# Substitutions in an antibody Fv against a hemerythrin-like domain-containing protein

The target, a hemerythrin-like domain-containing protein: MNVFEALRQDHDVQRELLEQLADTSGDEQVRRQGFAKLKTELTEHAAAEEKHFYAHLMQHEQTQDKARHSVAEHHDIDECIEQLEKTDYSSPQWLQLFKELQHLVSHHLEEEEQEVFQMGGKVLTDQQKEDLGSQYRNDMEKRRSA

The starting antibody Fv: VH: EVQLVESGGGLVKPGGSLKLSCTASGFTLRKYNLSWVRQTPEKRLEWVAFILYGGIFQYYPDTVKGRFTISRDNAENTLYLQMSSLKSEDTAIYYCARHYYSALAYWGLGTTLTVSS VL: DIQMTQSPSSLSASLGGRVTITCKASQDINDDLAWYQHKPGKGPRLLIHYTNFLFPGIPSRFSGSGSGRDYSFSISNLEPEDVATYYCLQWHFTYSFGAGTKLELK

The predicted pose of the binder on its target:
Amino acid sequence: MNVFEALRQDHDVQRELLEQLADTSGDEQVRRQGFAKLKTELTEHAAAEEKHFYAHLMQHEQTQDKARHSVAEHHDIDECIEQLEKTDYSSPQWLQLFKELQHLVSHHLEEEEQEVFQMGGKVLTDQQKEDLGSQYRNDMEKRRSA
Amino acid sequence: EVQLVESGGGLVKPGGSLKLSCTASGFTLRKYNLSWVRQTPEKRLEWVAFILYGGIFQYYPDTVKGRFTISRDNAENTLYLQMSSLKSEDTAIYYCARHYYSALAYWGLGTTLTVSS
Amino acid sequence: DIQMTQSPSSLSASLGGRVTITCKASQDINDDLAWYQHKPGKGPRLLIHYTNFLFPGIPSRFSGSGSGRDYSFSISNLEPEDVATYYCLQWHFTYSFGAGTKLELK
């Protein structure tokens, strides 16, 4: 499994969790448990992606600006997560902030899949794609079992 | 309260060097993406340097690449811009700024660099 | 390089009125756009990010819209404190600012 396939699989997990949580109401145990799972998936994915994929892309002049942009968006997502954690889960404001998170993540994942991965594919060899995919998957296994 | 204070501006001859400082208070500098932006005498705003949170990566436009270096000292909560091989075109007010949702939300008041003979 | 063409370069408007400023990008910037207010002796003030998200504490009389290459910023119910220069910023992979619009009251 190359790195792009591995990243897209985890992006689909994130999309699914976002949809499930957007379809909730009030302060519910479902929101707290679902958001805790979403937070873990977003933050661990971003960390592993930065370590194994973006660290490599930052070495290439052709992909540096895209890599920097995507890593900066990981921080935007982290800031939004922190605001959600400080907001009453039952409030209308929580759902409003969650819709902002959904927008930020959807915007970020679409840019990666449509623009960043395309340019990444031009600077990585087939062997590099496979090696980075294995490194990413192994790291995610450790992060999910910790 | 988030606050950024630039210092170190002055008059420098072409080919010279100067180091700008930006002291942050009200937040931990290491946790945020930071930039330097300059305003030219023509009132144009130009981005000149970016540093990722944690200090792992720096990024520059071609106009200053190789001449400017952004860095941070987390113990002093201070951001720096080391400038060398200065040109008259580098004359500007220099701002440090903290990013918020990729935009630049928190800015200092600026420090002025003048490059002339 | 993404060029931002900001229009107009200056304008005058009456107190309580409405103004609109535009930025056109040389290519699609996927809503990666912010609007700033800048007054002499101060740092720029973020008003709007991601095209139409108000920065916390900014009054709703400031608004933004647009997509693709074409973006707009409006101020309604103009107040004396709105006298300033306004800039757009895009960050779609690189950073570039519009040239600015100087707003004056009649």

The site lies on the target's helices and mixes acidic residues (Asp65, Glu73, Asp76, Glu79, Glu100, Glu111, Glu115) with histidines (His69, His75, His103, His107). Among them sit the basic Lys66 and Arg68 and nonpolar side chains such as Met58, Val71, Ala72 and Leu104.

Antibody residues are labelled HC for the heavy chain or LC for the light chain, and unlabelled residues belong to the target. Numbering runs sequentially along each chain and follows no antibody scheme. All structures and binding outcomes here are computational predictions, and none has been measured. Each trial makes one substitution in the reference, the best design so far, which at first is the starting Fv.

## Trial 1: HC Phe57Ser

HC Phe57Ser, in CDR-H2, is predicted to bind about as well as the reference. The phenylalanine ring rests against Met58, Gln64 and Arg68, whereas the small serine only grazes Met58.

Nearby, HC Leu52 picks up packing against Arg68 and Ala72, and HC Arg98 forms a salt bridge with Glu79, although HC Tyr59 and LC Phe93 lose their packing on Asp65. These shifts may offset one another, or the ring may contribute little in the first place. The reference keeps its phenylalanine.

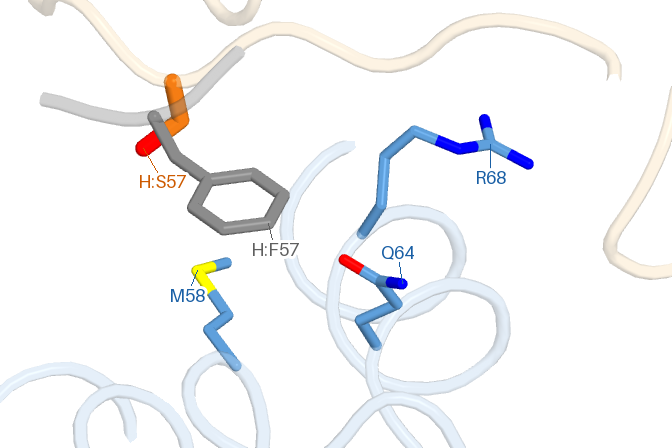
HC Phe57Ser beside Met58, Gln64 and Arg68, with the old side chain in gray, the new one in orange and the target's residues in blue. The close-ups each come from a single predicted structure, whose polar contacts are dashed; a bond that most other predictions lack is treated as absent in the text.

## Trial 2: HC Ser102Glu

With HC Ser102Glu, in CDR-H3, predicted affinity is essentially unchanged. Serine hydrogen-bonds to Asp76 through both its side chain and a backbone interaction. Glutamate keeps only the backbone bond, but reaches far enough to form a salt bridge with Arg68, hydrogen-bond to His69 and pack on Ala72. Meanwhile, HC Tyr101 loses its packing on Glu79.

A new salt bridge is no guarantee of improvement. The cost of burying a carboxylate near Glu73 and Asp76 plausibly cancels the benefit. Serine stays.

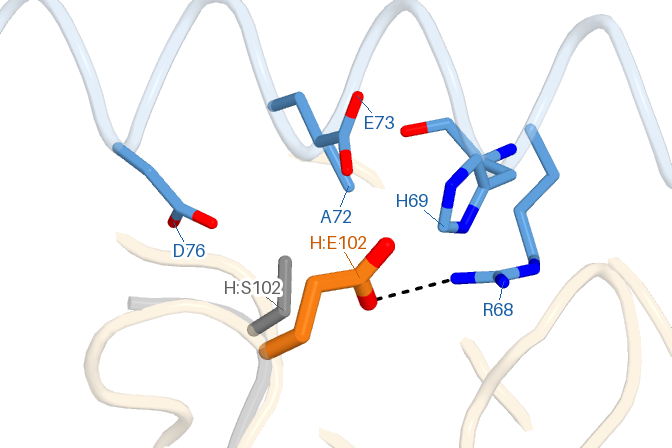
HC Ser102Glu with Arg68, His69, Ala72, Glu73 and Asp76.

## Trial 3: LC Phe53Arg

LC Phe53Arg, in CDR-L2, is predicted to bind better than the reference. Phenylalanine packs on Glu100 and His103 but cannot donate a hydrogen bond. Arginine gives up the Glu100 packing, stays against His103 and adds a hydrogen bond to it.

A positive charge probably also suits the neighborhood of Glu100, although no salt bridge forms. The gain comes despite losses on the heavy-chain side: HC Tyr32 leaves His75, HC Tyr53 loses its hydrogen bond to Glu50, and HC Phe57 leaves Gln64. This design becomes the reference.

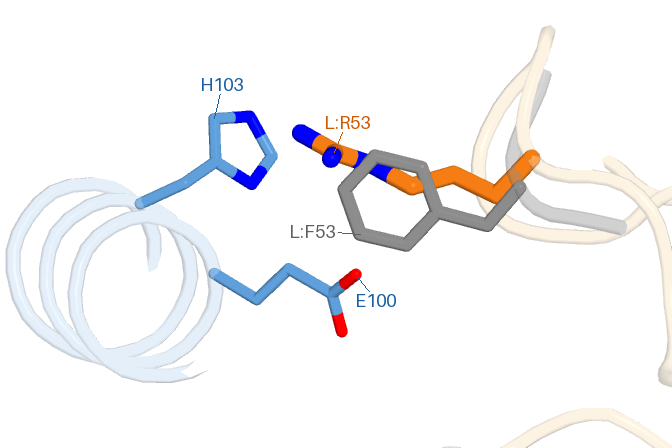
LC Phe53Arg next to Glu100 and His103.

## Trial 4: LC Trp91Arg

Predicted affinity is far lower with LC Trp91Arg, in CDR-L3. The tryptophan residue makes a backbone hydrogen bond to His69. With arginine that bond disappears, leaving only glancing contact with His69 and Glu73. HC Tyr101 also loses a hydrogen bond to Gln83, and several new heavy-chain contacts fail to compensate.

Since the lost bond involves backbone, the indole may matter mainly by holding the loop in shape. Having an acidic residue nearby is apparently not enough to make arginine useful, and the substitution is dropped.

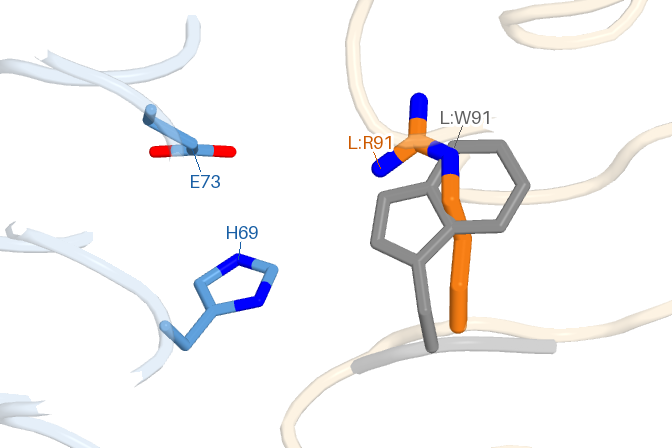
LC Trp91Arg alongside His69 and Glu73.

## Trial 5: HC Tyr53Asn

HC Tyr53Asn, in CDR-H2, scores far below the reference. Tyrosine packs on His75, and asparagine keeps that contact while adding a hydrogen bond to the same histidine. Farther away, the bond between HC Tyr101 and Gln83 is lost.

These contacts do not account for so large a drop. One possibility is that a short amide covers His75 less effectively than a broad ring. The reference is unchanged.

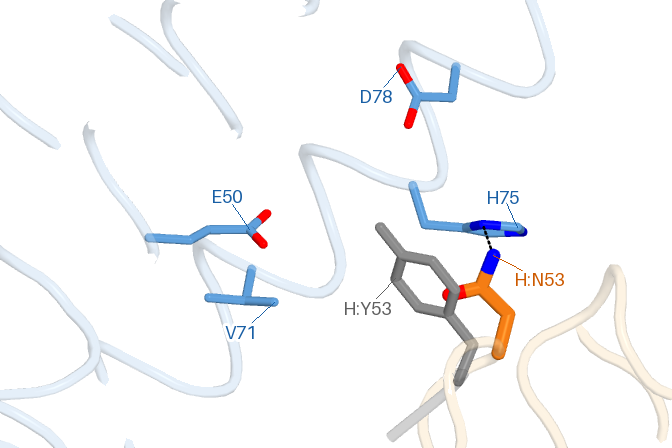
HC Tyr53Asn with Glu50, Val71, His75 and Asp78.

## Trial 6: LC Arg53Asp

LC Arg53Asp is predicted to bind worse. Arginine's hydrogen bond and packing with His103 both vanish, and the shorter aspartate puts a negative charge close to Glu100.

The residues tried here tell a consistent story: the predictions prefer positive arginine to both neutral phenylalanine and negative aspartate. Charge and the ability to reach His103 probably both contribute. Arginine remains in place.

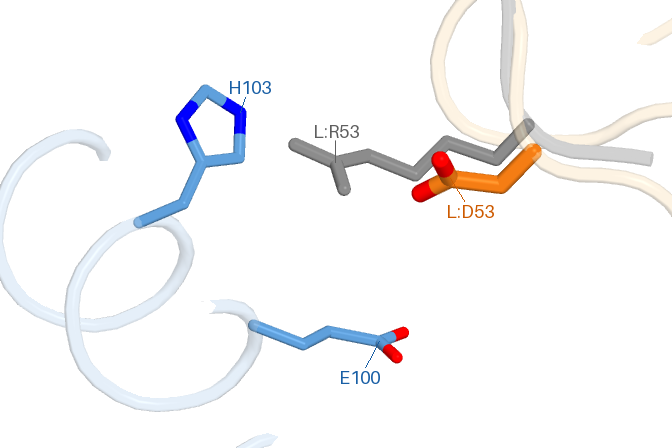
LC Arg53Asp near Glu100 and His103.

## Trial 7: HC Tyr53Trp

HC Tyr53Trp lowers predicted affinity. Tryptophan packs on His75 just as tyrosine does, so the contacts offer no clear explanation.

The penalty is smaller than for asparagine, which suggests that an aromatic ring helps but that its shape matters too. Tyrosine also has a hydroxyl that reaches Glu50 in some of the models, though not in the current reference. Tyrosine is retained.

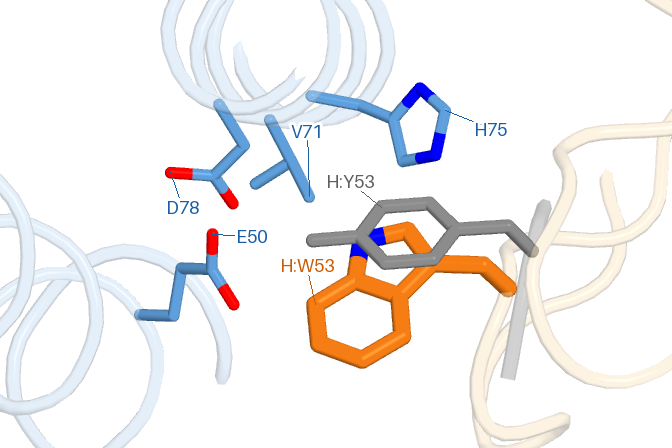
HC Tyr53Trp shown with Glu50, Val71, His75 and Asp78.

## Trial 8: LC Asp32Leu

LC Asp32Leu, in CDR-L1, is predicted to bind far worse. The aspartate hydrogen-bonds to His107 while sitting close to the like charges of Glu73 and Glu111. With leucine, the modelling finds no reliable placement for the antibody, so there are no new contacts to interpret.

Leucine would remove the apparent repulsion, but it cannot accept a hydrogen bond and brings a greasy side chain into polar surroundings. The His107 interaction may be worth more than the repulsion costs. Aspartate stays.

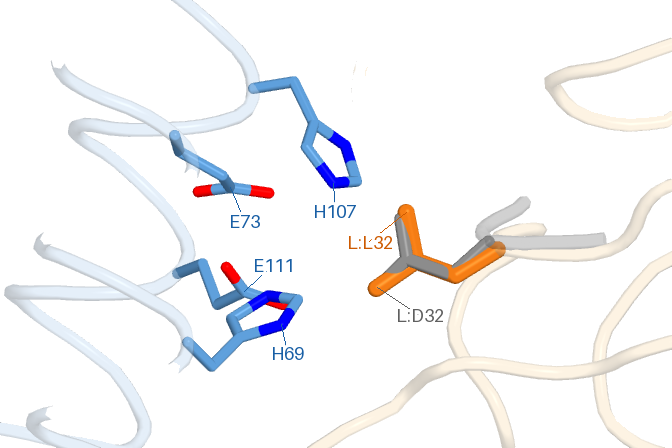
LC Asp32Leu with His69, Glu73, His107 and Glu111.

## Trial 9: LC Phe93Leu

The LC Phe93Leu variant, in CDR-L3, scores below the reference. Phenylalanine packs against Asp65, Lys66, His69, Glu115 and Val116, and makes a backbone hydrogen bond to Arg68. Leucine merely brushes Asp65 and Lys66, and the backbone bond is gone.

LC His92 gains a hydrogen bond to Lys66 and LC Arg53 packs on Glu100, but these do not make up the difference. Leucine seems too small to span the surface that the ring covers, and it is not kept.

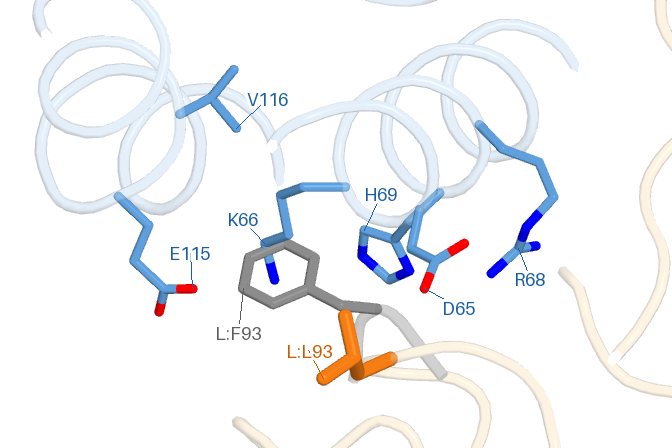
LC Phe93Leu among Asp65, Lys66, Arg68, His69, Glu115 and Val116.

## Trial 10: LC Phe93Ile

For LC Phe93Ile, predicted affinity falls far below that of the reference. Isoleucine preserves the backbone bond to Arg68 and the packing on Asp65 and Lys66, but loses His69, Glu115 and Val116. The heavy chain gains contacts with Glu50, His75 and Asp76, to no avail.

Both aliphatic replacements miss His69, Glu115 and Val116, which points to the reach of the flat ring as the important feature. The contacts leave unexplained why isoleucine fares worse than leucine. Phenylalanine is carried forward.

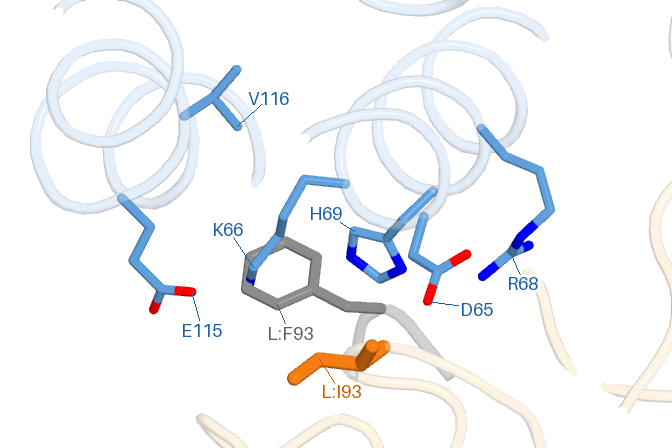
LC Phe93Ile against Asp65, Lys66, Arg68, His69, Glu115 and Val116.

## Trial 11: HC Tyr101Pro

HC Tyr101Pro, in CDR-H3, is predicted to bind worse. In the reference, tyrosine lies across Asp76, Glu79, Cys80 and Leu104 and hydrogen-bonds to Gln83. Proline keeps only the packing on Asp76, although the neighboring HC Tyr100 takes up contact with Glu79.

The likely problem is reach, since proline's compact ring cannot extend to Cys80, Gln83 or Leu104. It may also constrain the loop's backbone. The reference stands.

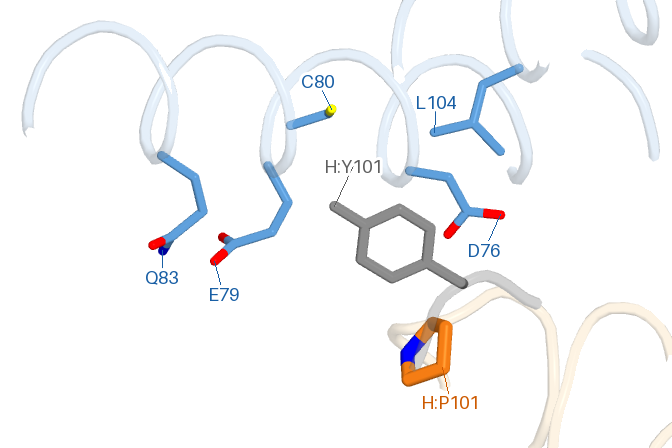
HC Tyr101Pro with Asp76, Glu79, Cys80, Gln83 and Leu104.

## Trial 12: HC Phe50Trp

HC Phe50Trp, in CDR-H2, sharply lowers predicted affinity. Phenylalanine packs on Arg68, whereas tryptophan packs on Ala72 instead. The disturbance spreads: HC Phe57 loses Arg68, and LC Tyr95 loses both its packing and its hydrogen bond to that residue. Only HC Leu52 gains contact with it.

The larger indole appears to disrupt an aromatic cradle that the two chains build around Arg68. The substitution is discarded.

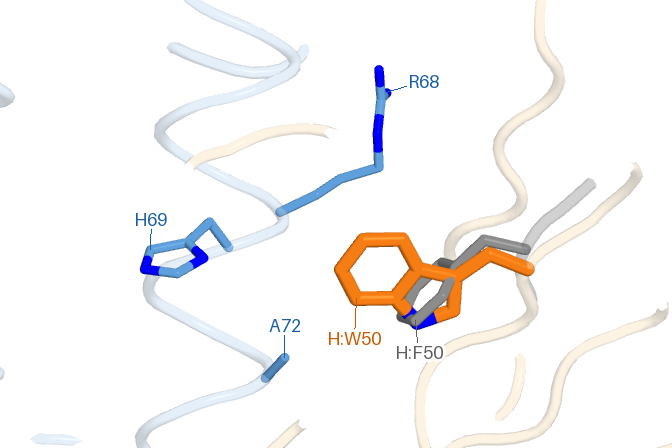
HC Phe50Trp beside Arg68, His69 and Ala72.

## Trial 13: HC Lys31Tyr

HC Lys31Tyr, in CDR-H1, scores level with the reference. Lysine and tyrosine make the same backbone hydrogen bond to His75, and neither side chain packs on the target.

The position seems to contribute through its main chain, which would explain why exchanging a charge for a ring matters so little. Lysine is kept.

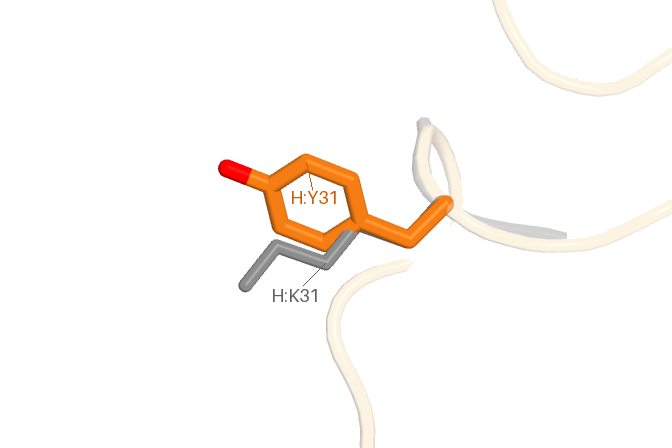
HC Lys31Tyr, with no target residue close enough to be drawn.

## Trial 14: HC Tyr59Ser

HC Tyr59Ser, in CDR-H2, is predicted to bind much like the reference. Tyrosine packs on Asp65 and Arg68, while serine has only marginal contact with Arg68. Elsewhere, HC Tyr32 returns to His75, and HC Tyr53 regains its Glu50 hydrogen bond and its packing on Val71.

As with HC Phe57, this ring near Arg68 looks dispensable on its own, perhaps because other contacts adjust. With no gain, tyrosine stays.

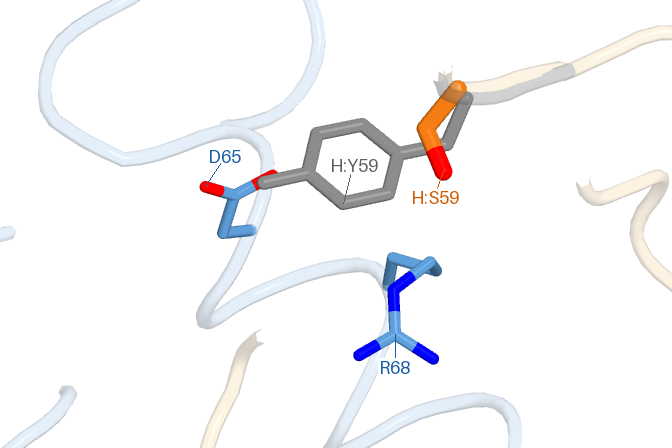
HC Tyr59Ser next to Asp65 and Arg68.

## Trial 15: HC Tyr101Arg

HC Tyr101Arg raises predicted affinity above that of the reference. Arginine preserves tyrosine's packing on Cys80 and Leu104 and its hydrogen bond to Gln83. It gives up the packing on Asp76, but forms salt bridges with Glu79 and Glu100. In the light chain, LC Tyr50 gains packing on His103 and LC Asn30 loses a hydrogen bond to Glu111.

Arginine seems to supply the reach that proline lacks and the charge that tyrosine lacks. Its hydrocarbon stem can cover the nonpolar residues while its guanidinium group pairs with the glutamates. This design becomes the reference.

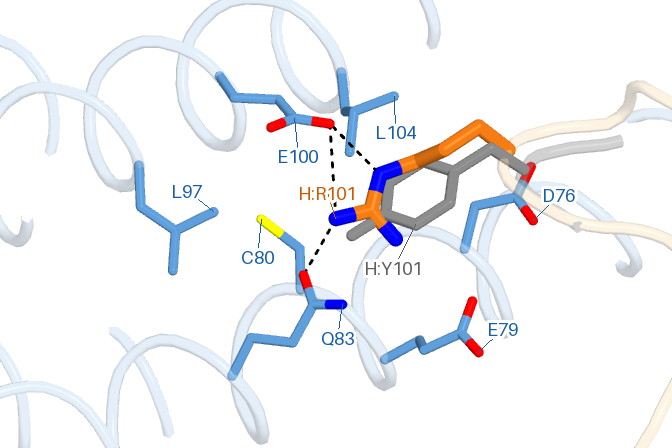
HC Tyr101Arg with Asp76, Glu79, Cys80, Gln83, Leu97, Glu100 and Leu104.

## The final design

The best design carries LC Phe53Arg/HC Tyr101Arg. It is predicted to bind far better than the starting Fv, and its interface is modelled with confidence.

Its sequences: VH: EVQLVESGGGLVKPGGSLKLSCTASGFTLRKYNLSWVRQTPEKRLEWVAFILYGGIFQYYPDTVKGRFTISRDNAENTLYLQMSSLKSEDTAIYYCARHYRSALAYWGLGTTLTVSS VL: DIQMTQSPSSLSASLGGRVTITCKASQDINDDLAWYQHKPGKGPRLLIHYTNRLFPGIPSRFSGSGSGRDYSFSISNLEPEDVATYYCLQWHFTYSFGAGTKLELK

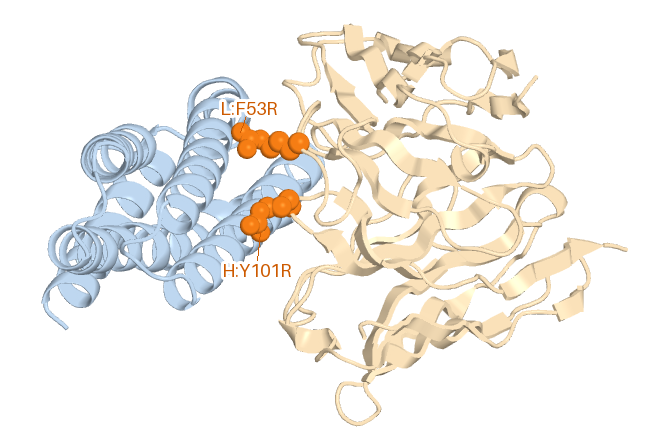
The whole final complex, with the target in pale blue, the antibody in pale orange and the substituted side chains, LC Arg53 and HC Arg101, as orange spheres.

## What this target wants from a binder

The predictions favor long, positively charged side chains around Glu79, Glu100 and His103. HC Arg101 combines salt bridges with packing on Cys80 and Leu104. LC Arg53 lies against His103, although its hydrogen bond is absent from the final model. Proline at HC 101 and aspartate at LC 53 are best avoided, and the preference for arginine does not extend to LC 91.

Elsewhere, the models favor aromatic rings of a particular size: HC Phe50 on Arg68, alongside LC Tyr95; HC Tyr53 on His75; LC Trp91 by His69; and LC Phe93 stretching from Asp65 to Val116. Every replacement tried at HC 50, HC 53, LC 91 and LC 93 lowers predicted affinity, whether it is a larger ring, an aliphatic group or a polar one. At LC 32, the predictions favor keeping the aspartate that bonds to His107 over a nonpolar leucine, despite the acidic neighbors.

HC 31, HC 57, HC 59 and HC 102 each tolerate the one substitution tried, with no predicted gain. Overall, the predictions favor keeping the close-fitting rings and adding positive charge where it can reach the target while preserving good packing.